Side-chain preferences of a minibinder against a PemK/MazF family toxin

The binder covered a patch of strands, adjoining loops and a short helical segment on its target, a PemK/MazF family toxin from a type II toxin-antitoxin system. All structures and changes in binding were computed rather than measured.

Target sequence: MAGSGRVPLRGEIWWVQTPSRPGDPHQPRPALCVSADVRNRNRDHALFVPIYSRGRPGPTRVVLSRGTGGLPHDSIAFCEEVTTLDFDFLAEGPLGDVVPERVLREAVLAIRRAAGDVVLDD

Starting minibinder, 85 residues: MGMTEKEFQELVEKLRKKAEKVFNELIKDVDLSDPKQVKKALKETYKRNQKVYSKLSKEAEEKGIGDRFAFQFVIIMRSLKKKVT

Structure prediction before any mutation:
């Protein structure tokens, strides 16, 4: 297990080892694990939704208050950018406790909307 | 003011193309059945592609989308790794 020491759980937010950028070297970025625990335990990768401190809210995004899952700032999960990440790309984590089930349900609905699954007023 | 989604995707594609070119050069003579050679080539690919990323990231940072661009680098590196693992 590179970088973390254990397997991510569904609903945990983890730091991702992104490259340094001008003016802010070594700053990792958070991502929300959305794949099932049994899947995560049997692989070296999982499904993650990137989380950013900037961006417009929208139907394929979930607004996250500071403190949710251990987040240091108010943030937005971009569920339309859900992707597979190898555990080798994770830094130390998780940031905190599993996010509330309502947040996970909202993230799944946002992914469904991004995939073109028709969801009305959920 | 900021970068449009189309401009962002064009920048990401530029990174992808340059990163793949670096990868292809480094992997072309590697014995893919030898895990040590593959691991060494991937490590060098990542190292050299950080330089490619650094040059392109200046534009993304100036336009306020550096976080999204940094995440795209990780996605691209994983995609290259999967070609040989």
């Amino acid at each position: 297990m590179a970088g973390s020491g254990r397997v991510p759980l569904r609903g945990e937010i983890w730091w991702v080892q992104t490259p340094s950028r001008p003016g802010d070297p070594h700053q990792p970025r958070p991502a929300l694990c959305v794949s099932a625990d049994v899947r995560n335990r049997n692989r070296d990768h999982a499904l993650f939704v990137p989380i950013y401190s900037r961006g417009r809210p929208g139907p394929t995004r979930v607004v996250l208050s500071r403190g949710t899952g251990g987040l240091p700032h108010d943030s937005i999960a971009f569920c339309e950018e859900v992707t597979t990440l190898d555990f080798d790309f994770l830094a130390e984590g998780p940031l905190g406790d599993v996010v509330p089930e309502r947040v996970l349900r909202e993230a799944v609905l946002a992914i469904r909307r991004a995939a073109g699954d028709v969801v009305l007023d959920d | 003011m900021g970068m449009t989604e189309k401009e962002f995707q064009e920048l990401v594609e530029k990174l992808r193309k340059k990163a793949e070119k670096v990868f292809n050069e480094l992997i072309k003579d590697v014995d893919l059945s030898d895990p040590k050679q593959v691991k060494k080539a991937l490590k060098e690919t990542y190292k050299r592609n950080q330089k490619v990323y650094s040059k392109l990231s200046k534009e993304a940072e100036e336009k306020g989308i550096g976080d999204r661009f940094a995440f795209q680098f990780v996605i691209i590196m994983r995609s290259l790794k999967k070609k040989v693992t």

The patch had a largely nonpolar centre, including Val16, Ala31, Pro50 and Phe89, bordered by charged residues such as Arg29, Glu81 and Asp86. The binder laid its third helix across this surface, while its second helix reached the target loop bearing Pro19 and Arg21. Each round introduced mutations into the parent, meaning the best binder up to that point.

Round 1. Judged against the parent, the Glu61Lys variant had a looser predicted hold on the target. Glu61, in the binder's second helix, had formed a salt bridge with target Arg21, whereas lysine found no lasting partner. Reversing the charge probably replaced an attraction with a repulsion. The parent was kept.

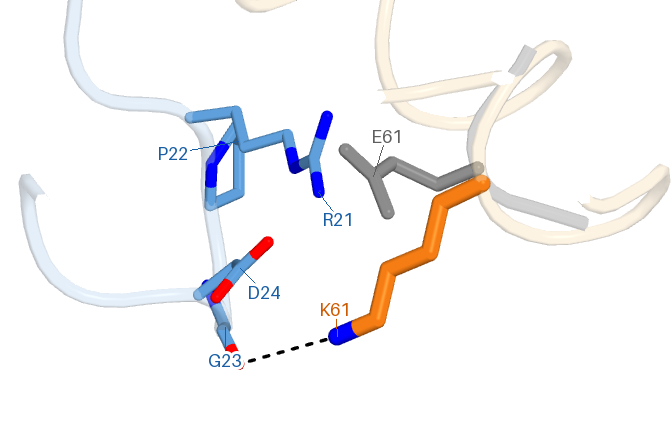
Glu61Lys near target Arg21 and Asp24, with the old side chain in gray, the new one in orange and target residues in blue. Only one of the repeated predictions is pictured each time, with dashes for its possible hydrogen bonds; the description keeps to bonds found in a majority of the models.

Round 2. With Asp67Pro and Arg68Pro, binding was expected to decrease sharply. In the parent's third helix, Asp67 paired with target Arg29, and Arg68 paired with target Glu81 while lying against Tyr52 and Phe78. The variant could not be placed reliably and was dropped. Both charges were gone, and consecutive prolines, lacking backbone amide hydrogens, may also have distorted the helix.

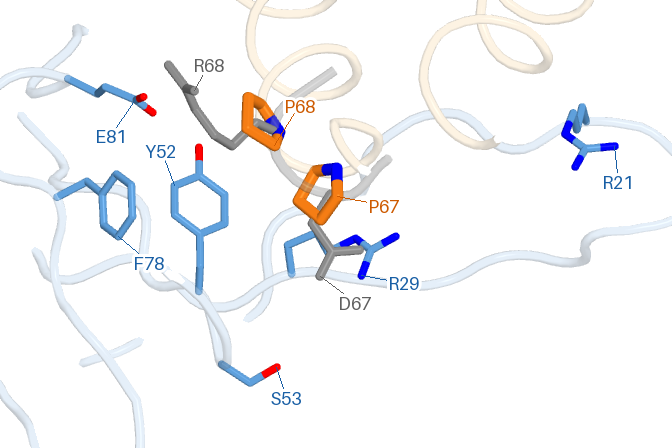
Asp67Pro and Arg68Pro, with target Arg29, Tyr52, Phe78 and Glu81.

Round 3. For Asp67Leu with Met77Tyr, predicted binding deteriorated greatly, and the parent stood. Leucine could not reproduce the salt bridge from Asp67 to target Arg29, and tyrosine put a rigid ring where flexible Met77 had rested against target Phe89. No dependable binding arrangement emerged, and either mutation could have been responsible.

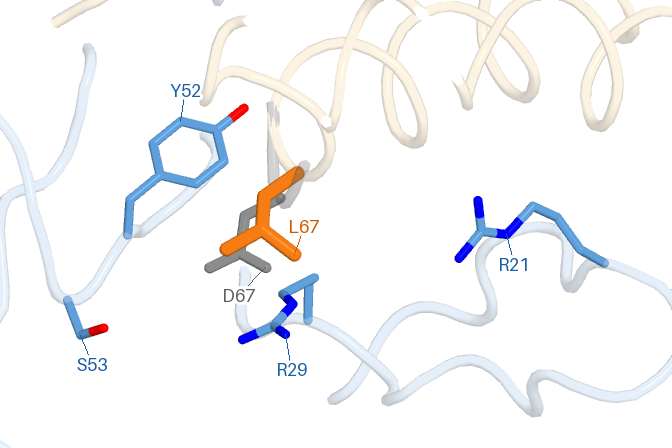
Asp67Leu beside target Arg21, Arg29 and Tyr52.

Round 4. With Ile75Leu and Arg78Tyr, the binder was predicted to bind far less tightly. Ile75 had touched target Thr83, while Arg78 had lain along target Thr84 and Phe89 and paired with Asp86. The variant's position was uncertain, so the lost charge and altered side-chain shapes remained only possible causes. Neither mutation was retained.

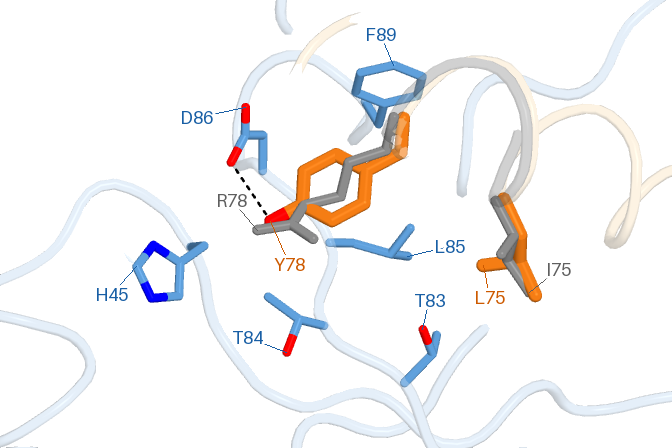
Arg78Tyr and Ile75Leu, with target Thr83, Thr84, Asp86 and Phe89.

Round 5. Under Glu61Asp and Ile75His, computed affinity fell steeply, and the pair was set aside. The first mutation shortened the acid that had reached target Arg21; the second brought a polar ring to the aliphatic contact with target Thr83. Histidine may have fitted poorly there, but without a trustworthy model of the complex this was conjecture.

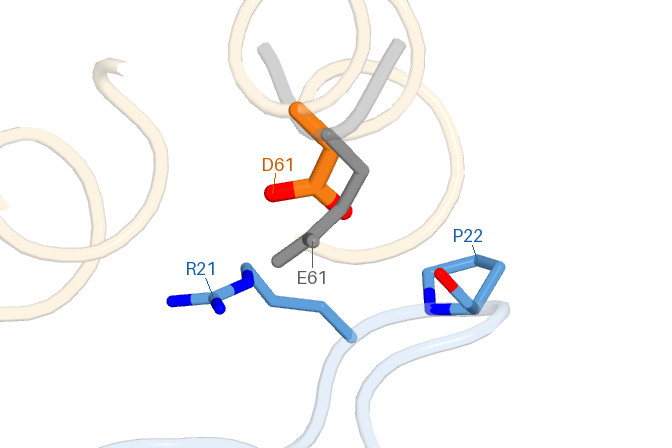
Glu61Asp beside target Arg21 and Pro22.

Round 6. The Asp67Glu and Phe71Val variant had a much looser predicted hold than the parent, which was kept. Phe71 had sat against target Val16, Ala31 and Pro50, a nonpolar surface that valine was probably too small to cover. Glutamate preserved the charge facing target Arg29 but extended its reach. The variant had no well-defined placement, and the two effects could not be separated.

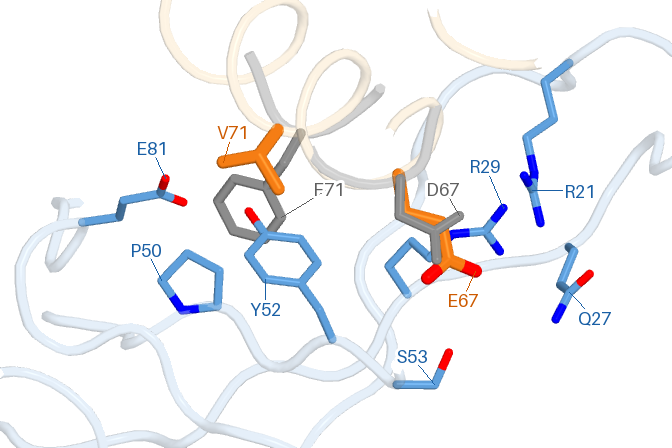
Phe71Val and Asp67Glu laid onto the parent's pose, with target Arg29, Pro50 and Tyr52.

Round 7. Once Asp67Gln and Arg68Phe were introduced, binding was expected to drop far below the parent's. The salt bridges to target Arg29 and Glu81 were no longer possible, and no reliable complex was obtained. Since both new residues are compatible with a helix, the result suggested that the original side chains mattered beyond preserving the fold. The variant was discarded.

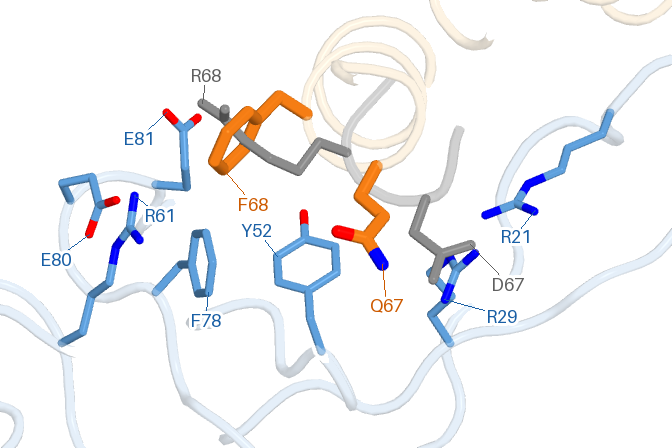
Asp67Gln and Arg68Phe, with target Arg29, Tyr52, Phe78 and Glu81.

Round 8. For Arg78Asn, predicted binding improved. Arginine's salt bridge to target Asp86 gave way to a hydrogen bond with that residue's backbone, and asparagine nestled against target Leu85 and Phe89. Binder Lys81, already paired with Asp86, now also packed against it. A compact amide apparently suited this stretch of strand better than a long cation. This variant became the parent.

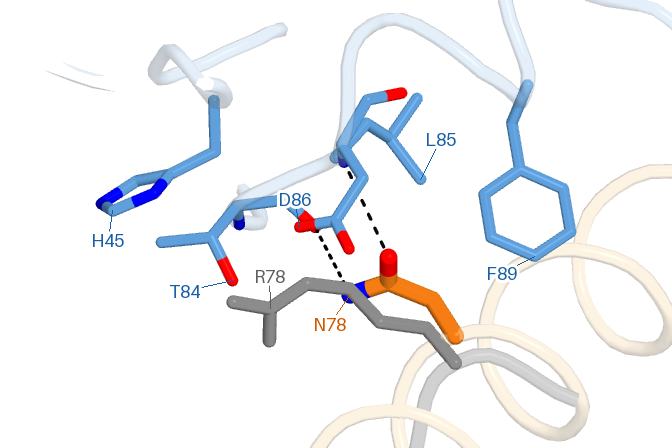
Arg78Asn among target Thr84, Leu85, Asp86 and Phe89.

Round 9. With Phe73Tyr and Val74Arg, the modelled binder bound much less tightly, and the parent stood. Tyr73 preserved the ring contact with target Pro19. Arg74 still touched target Val16 and Phe89 and hydrogen-bonded to the Gln17 backbone, but both it and binder Ala70 lost contact with target Thr18. A large charged group in a nonpolar site seemed the likelier cause, although it was not tested alone.

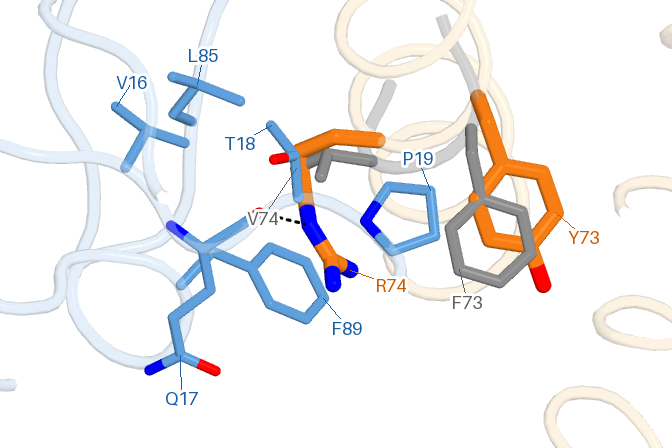
Val74Arg and Phe73Tyr, with target Val16, Gln17, Pro19 and Phe89.

Round 10. Under Phe71Val and Asn78Arg, predicted affinity went down sharply, and neither was kept. In this parent, Phe71 contacted target Val16, Arg29, Ala31, Pro50, Tyr52 and Leu85, and Asn78 bonded to the target's Asp86 backbone. The variant could not be positioned with confidence. Because the starting design had accommodated Arg78, loss of the ring was probably the greater cost, consistent with round 6.

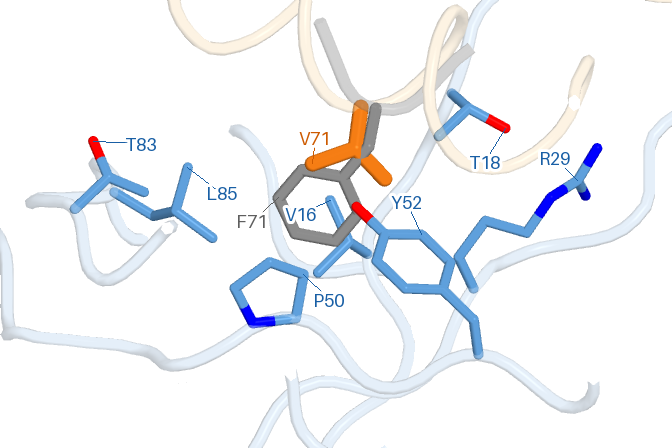
Phe71Val among target Val16, Arg29, Pro50, Tyr52 and Leu85.

Round 11. Judged against the parent, the Gln50Leu and Ile75Val variant had a firmer predicted hold. Binder position 50 only grazed target Pro19 before and after, and valine preserved isoleucine's contact with target Thr83. The contacts thus did not explain the gain, nor could it be assigned to one mutation. Both were carried forward.

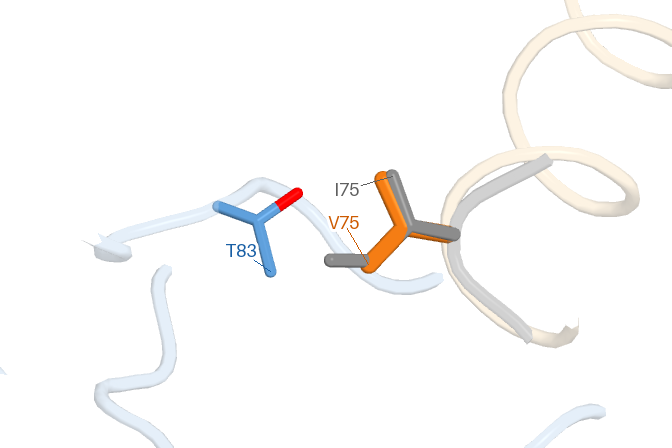
Ile75Val beside target Thr83.

Round 12. With Ser54Trp and Val75Lys, binding was expected to decrease greatly, and the parent was retained. The binder adopted a different pose: Trp54 met target Arg66 and the Pro72 backbone, whereas serine had had no regular partner, and Lys75 lay against target Glu92 instead of Thr83. These new contacts seemed to reflect displacement, perhaps because a long, charged residue fitted poorly at position 75.

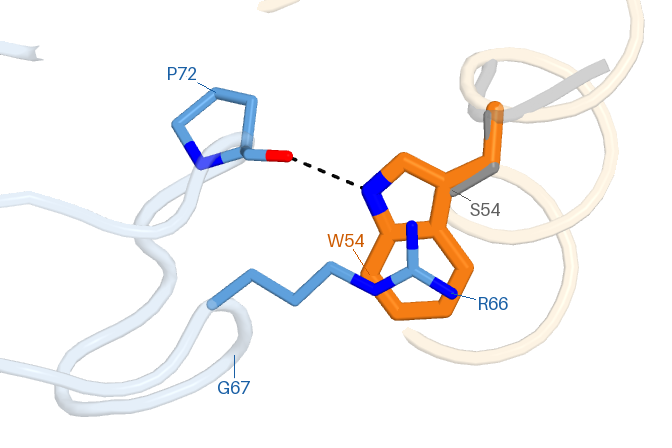
Ser54Trp near target Arg66 and Pro72, with the old binder laid onto the new pose.

Round 13. For Glu61Asp with Lys82Arg, computed binding improved, and the variant became the parent. Glu61 had by now lain near the like charge of target Asp24; the shorter aspartate instead hydrogen-bonded to target His26. Arg82 kept lysine's salt bridges to target Asp44 and Asp86 and added packing against His45. Binder Asn78 also exchanged a hydrogen bond to the target's Thr84 backbone for further contact with Asp86. Relief of repulsion and broader packing could each have contributed.

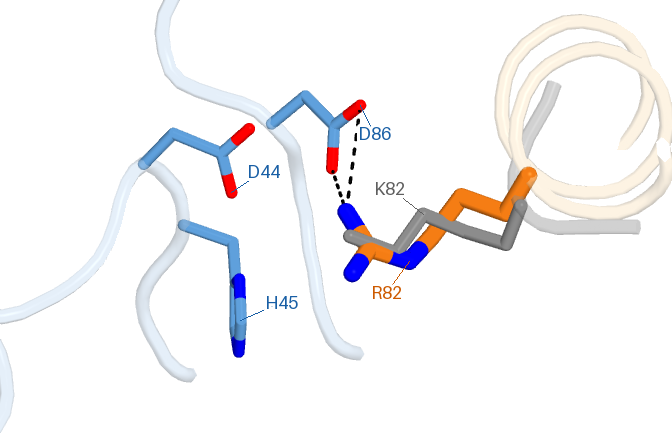
Lys82Arg with target Asp44, His45 and Asp86.

Round 14. With Leu50Gly and Arg68Lys, the binder was predicted to bind far less tightly, so neither was adopted. Lys68 retained target Tyr52 and Glu81 but lost Phe78, suggesting that arginine's flat guanidinium group offered more than charge. Glycine gave up a marginal contact with target Pro19 and may have destabilized the second helix. Binder Glu5 also lost its salt bridge to target Arg61, and Val75 its contact with target Thr83.

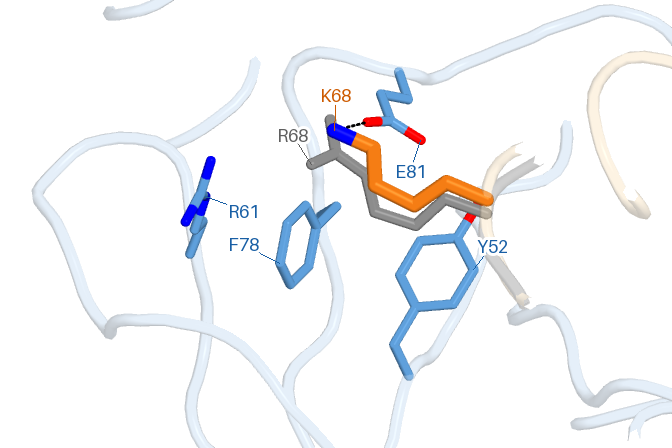
Arg68Lys among target Tyr52, Arg61, Phe78 and Glu81.

Round 15. Under Arg68Tyr and Asn78His, modelled affinity fell far below that of the parent, which was kept. Tyr68 still lay against target Tyr52 and Phe78 but lacked the salt bridge to Glu81, while His78 bonded to the target backbone at Thr84 and Asp86. Binder Asp67 switched from target Arg29 to Arg54, binder Glu5 lost target Arg61, and binder Phe71 lost target Leu85. The new bonds apparently could not compensate for this rearrangement.

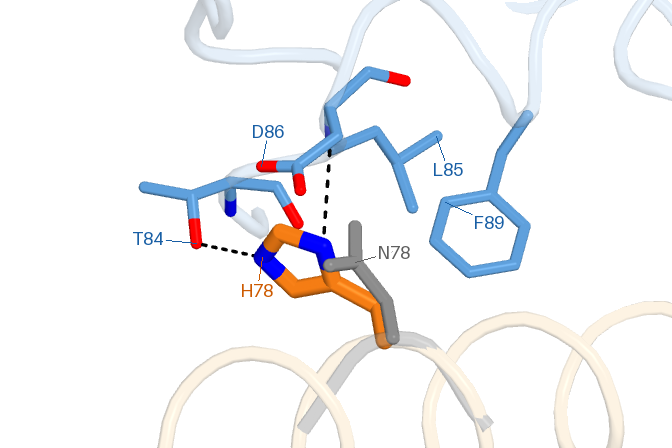
Asn78His with target Thr84, Leu85, Asp86 and Phe89.

Round 16. The Asp61Ala and Ala70Leu variant had a far looser predicted hold and was not retained. Ala61 forfeited the hydrogen bond to target His26, and Leu70 touched target Thr18 and Pro19 rather than Thr18 and His26. Binder Tyr53 and Val74 lost target Pro19 and Val16, respectively. Leucine may have crowded the loop, though the missing hydrogen bond could also have mattered.

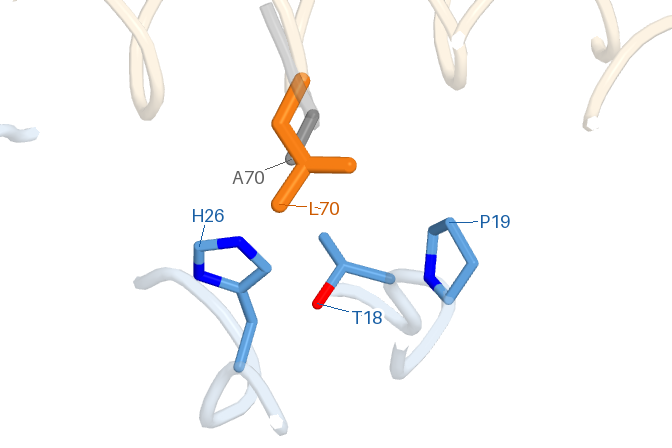
Ala70Leu beside target Thr18, Pro19 and His26.

Round 17. With Ser54Ala and Ala70Thr, binding was expected to stay about level, and the parent remained. Binder position 54 made no persistent target contact in either form. Thr70 kept target Thr18, traded His26 for Pro19 and hydrogen-bonded to Arg21. The site seemed to tolerate a modest enlargement without evident benefit.

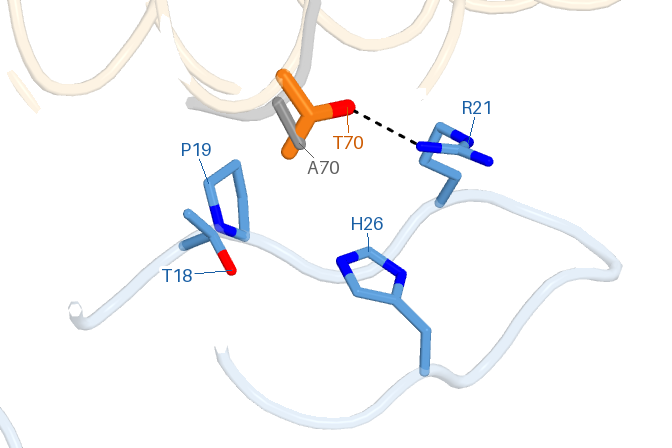
Ala70Thr with target Thr18, Pro19, Arg21 and His26.

Round 18. For Tyr53Arg, predicted binding deteriorated, and the parent was kept. Tyrosine had rested against target Pro19, whereas arginine formed a salt bridge with target Asp24; binder Glu5 also lost its pairing with target Arg61. Aromatic rings stack favourably on proline, and an ion pair with the loop was probably a poor substitute.

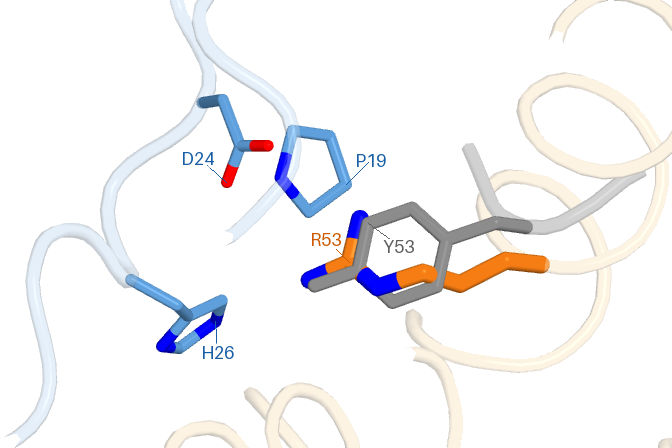
Tyr53Arg near target Pro19, Asp24 and His26.

The best design overall came from round 13 and carried Gln50Leu, Glu61Asp, Ile75Val, Arg78Asn and Lys82Arg. Its predicted binding was far better than that of the starting design, and its interface was modelled with confidence.

Final sequence: MGMTEKEFQELVEKLRKKAEKVFNELIKDVDLSDPKQVKKALKETYKRNLKVYSKLSKEADEKGIGDRFAFQFVVIMNSLKRKVT

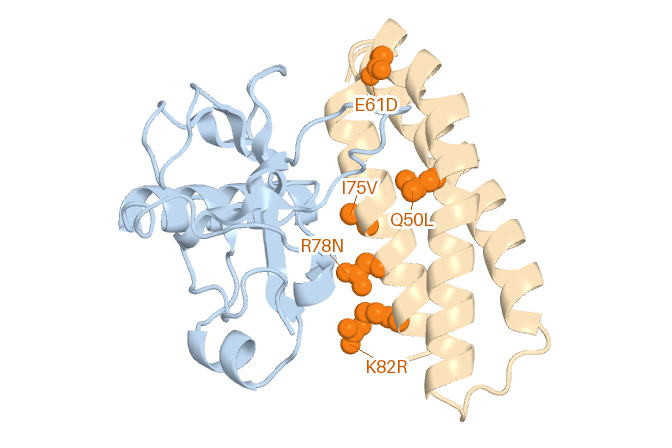
The final complex, with the target in pale blue, the binder in pale orange and side chains differing from the start as orange spheres.

The predictions favoured a binder helix with a nonpolar centre: a large aromatic ring at position 71, compact hydrophobic residues at 74 and 75, and a small residue at 70. At one end, they favoured aspartate at 67 facing target Arg29, and arginine at 68 spanning target Tyr52, Phe78 and Glu81. At the other, they favoured asparagine at 78 against the target backbone, with basic residues at 81 and 82 meeting target Asp44, Asp86 and Asp88. From the second helix, the preferred design offered an aromatic ring at 53 to target Pro19 and a short acid at 61 to target His26.

Variants fared worse in the predictions when they put proline or glycine into the helices, placed charge at 74 or 75, shrank Phe71, replaced the Asp67 and Arg68 pair, or carried lysine at 61, leucine at 70 or a ring at 78. Most of these cautions rested on paired mutations, since only binder positions 53, 61 and 78 were varied alone.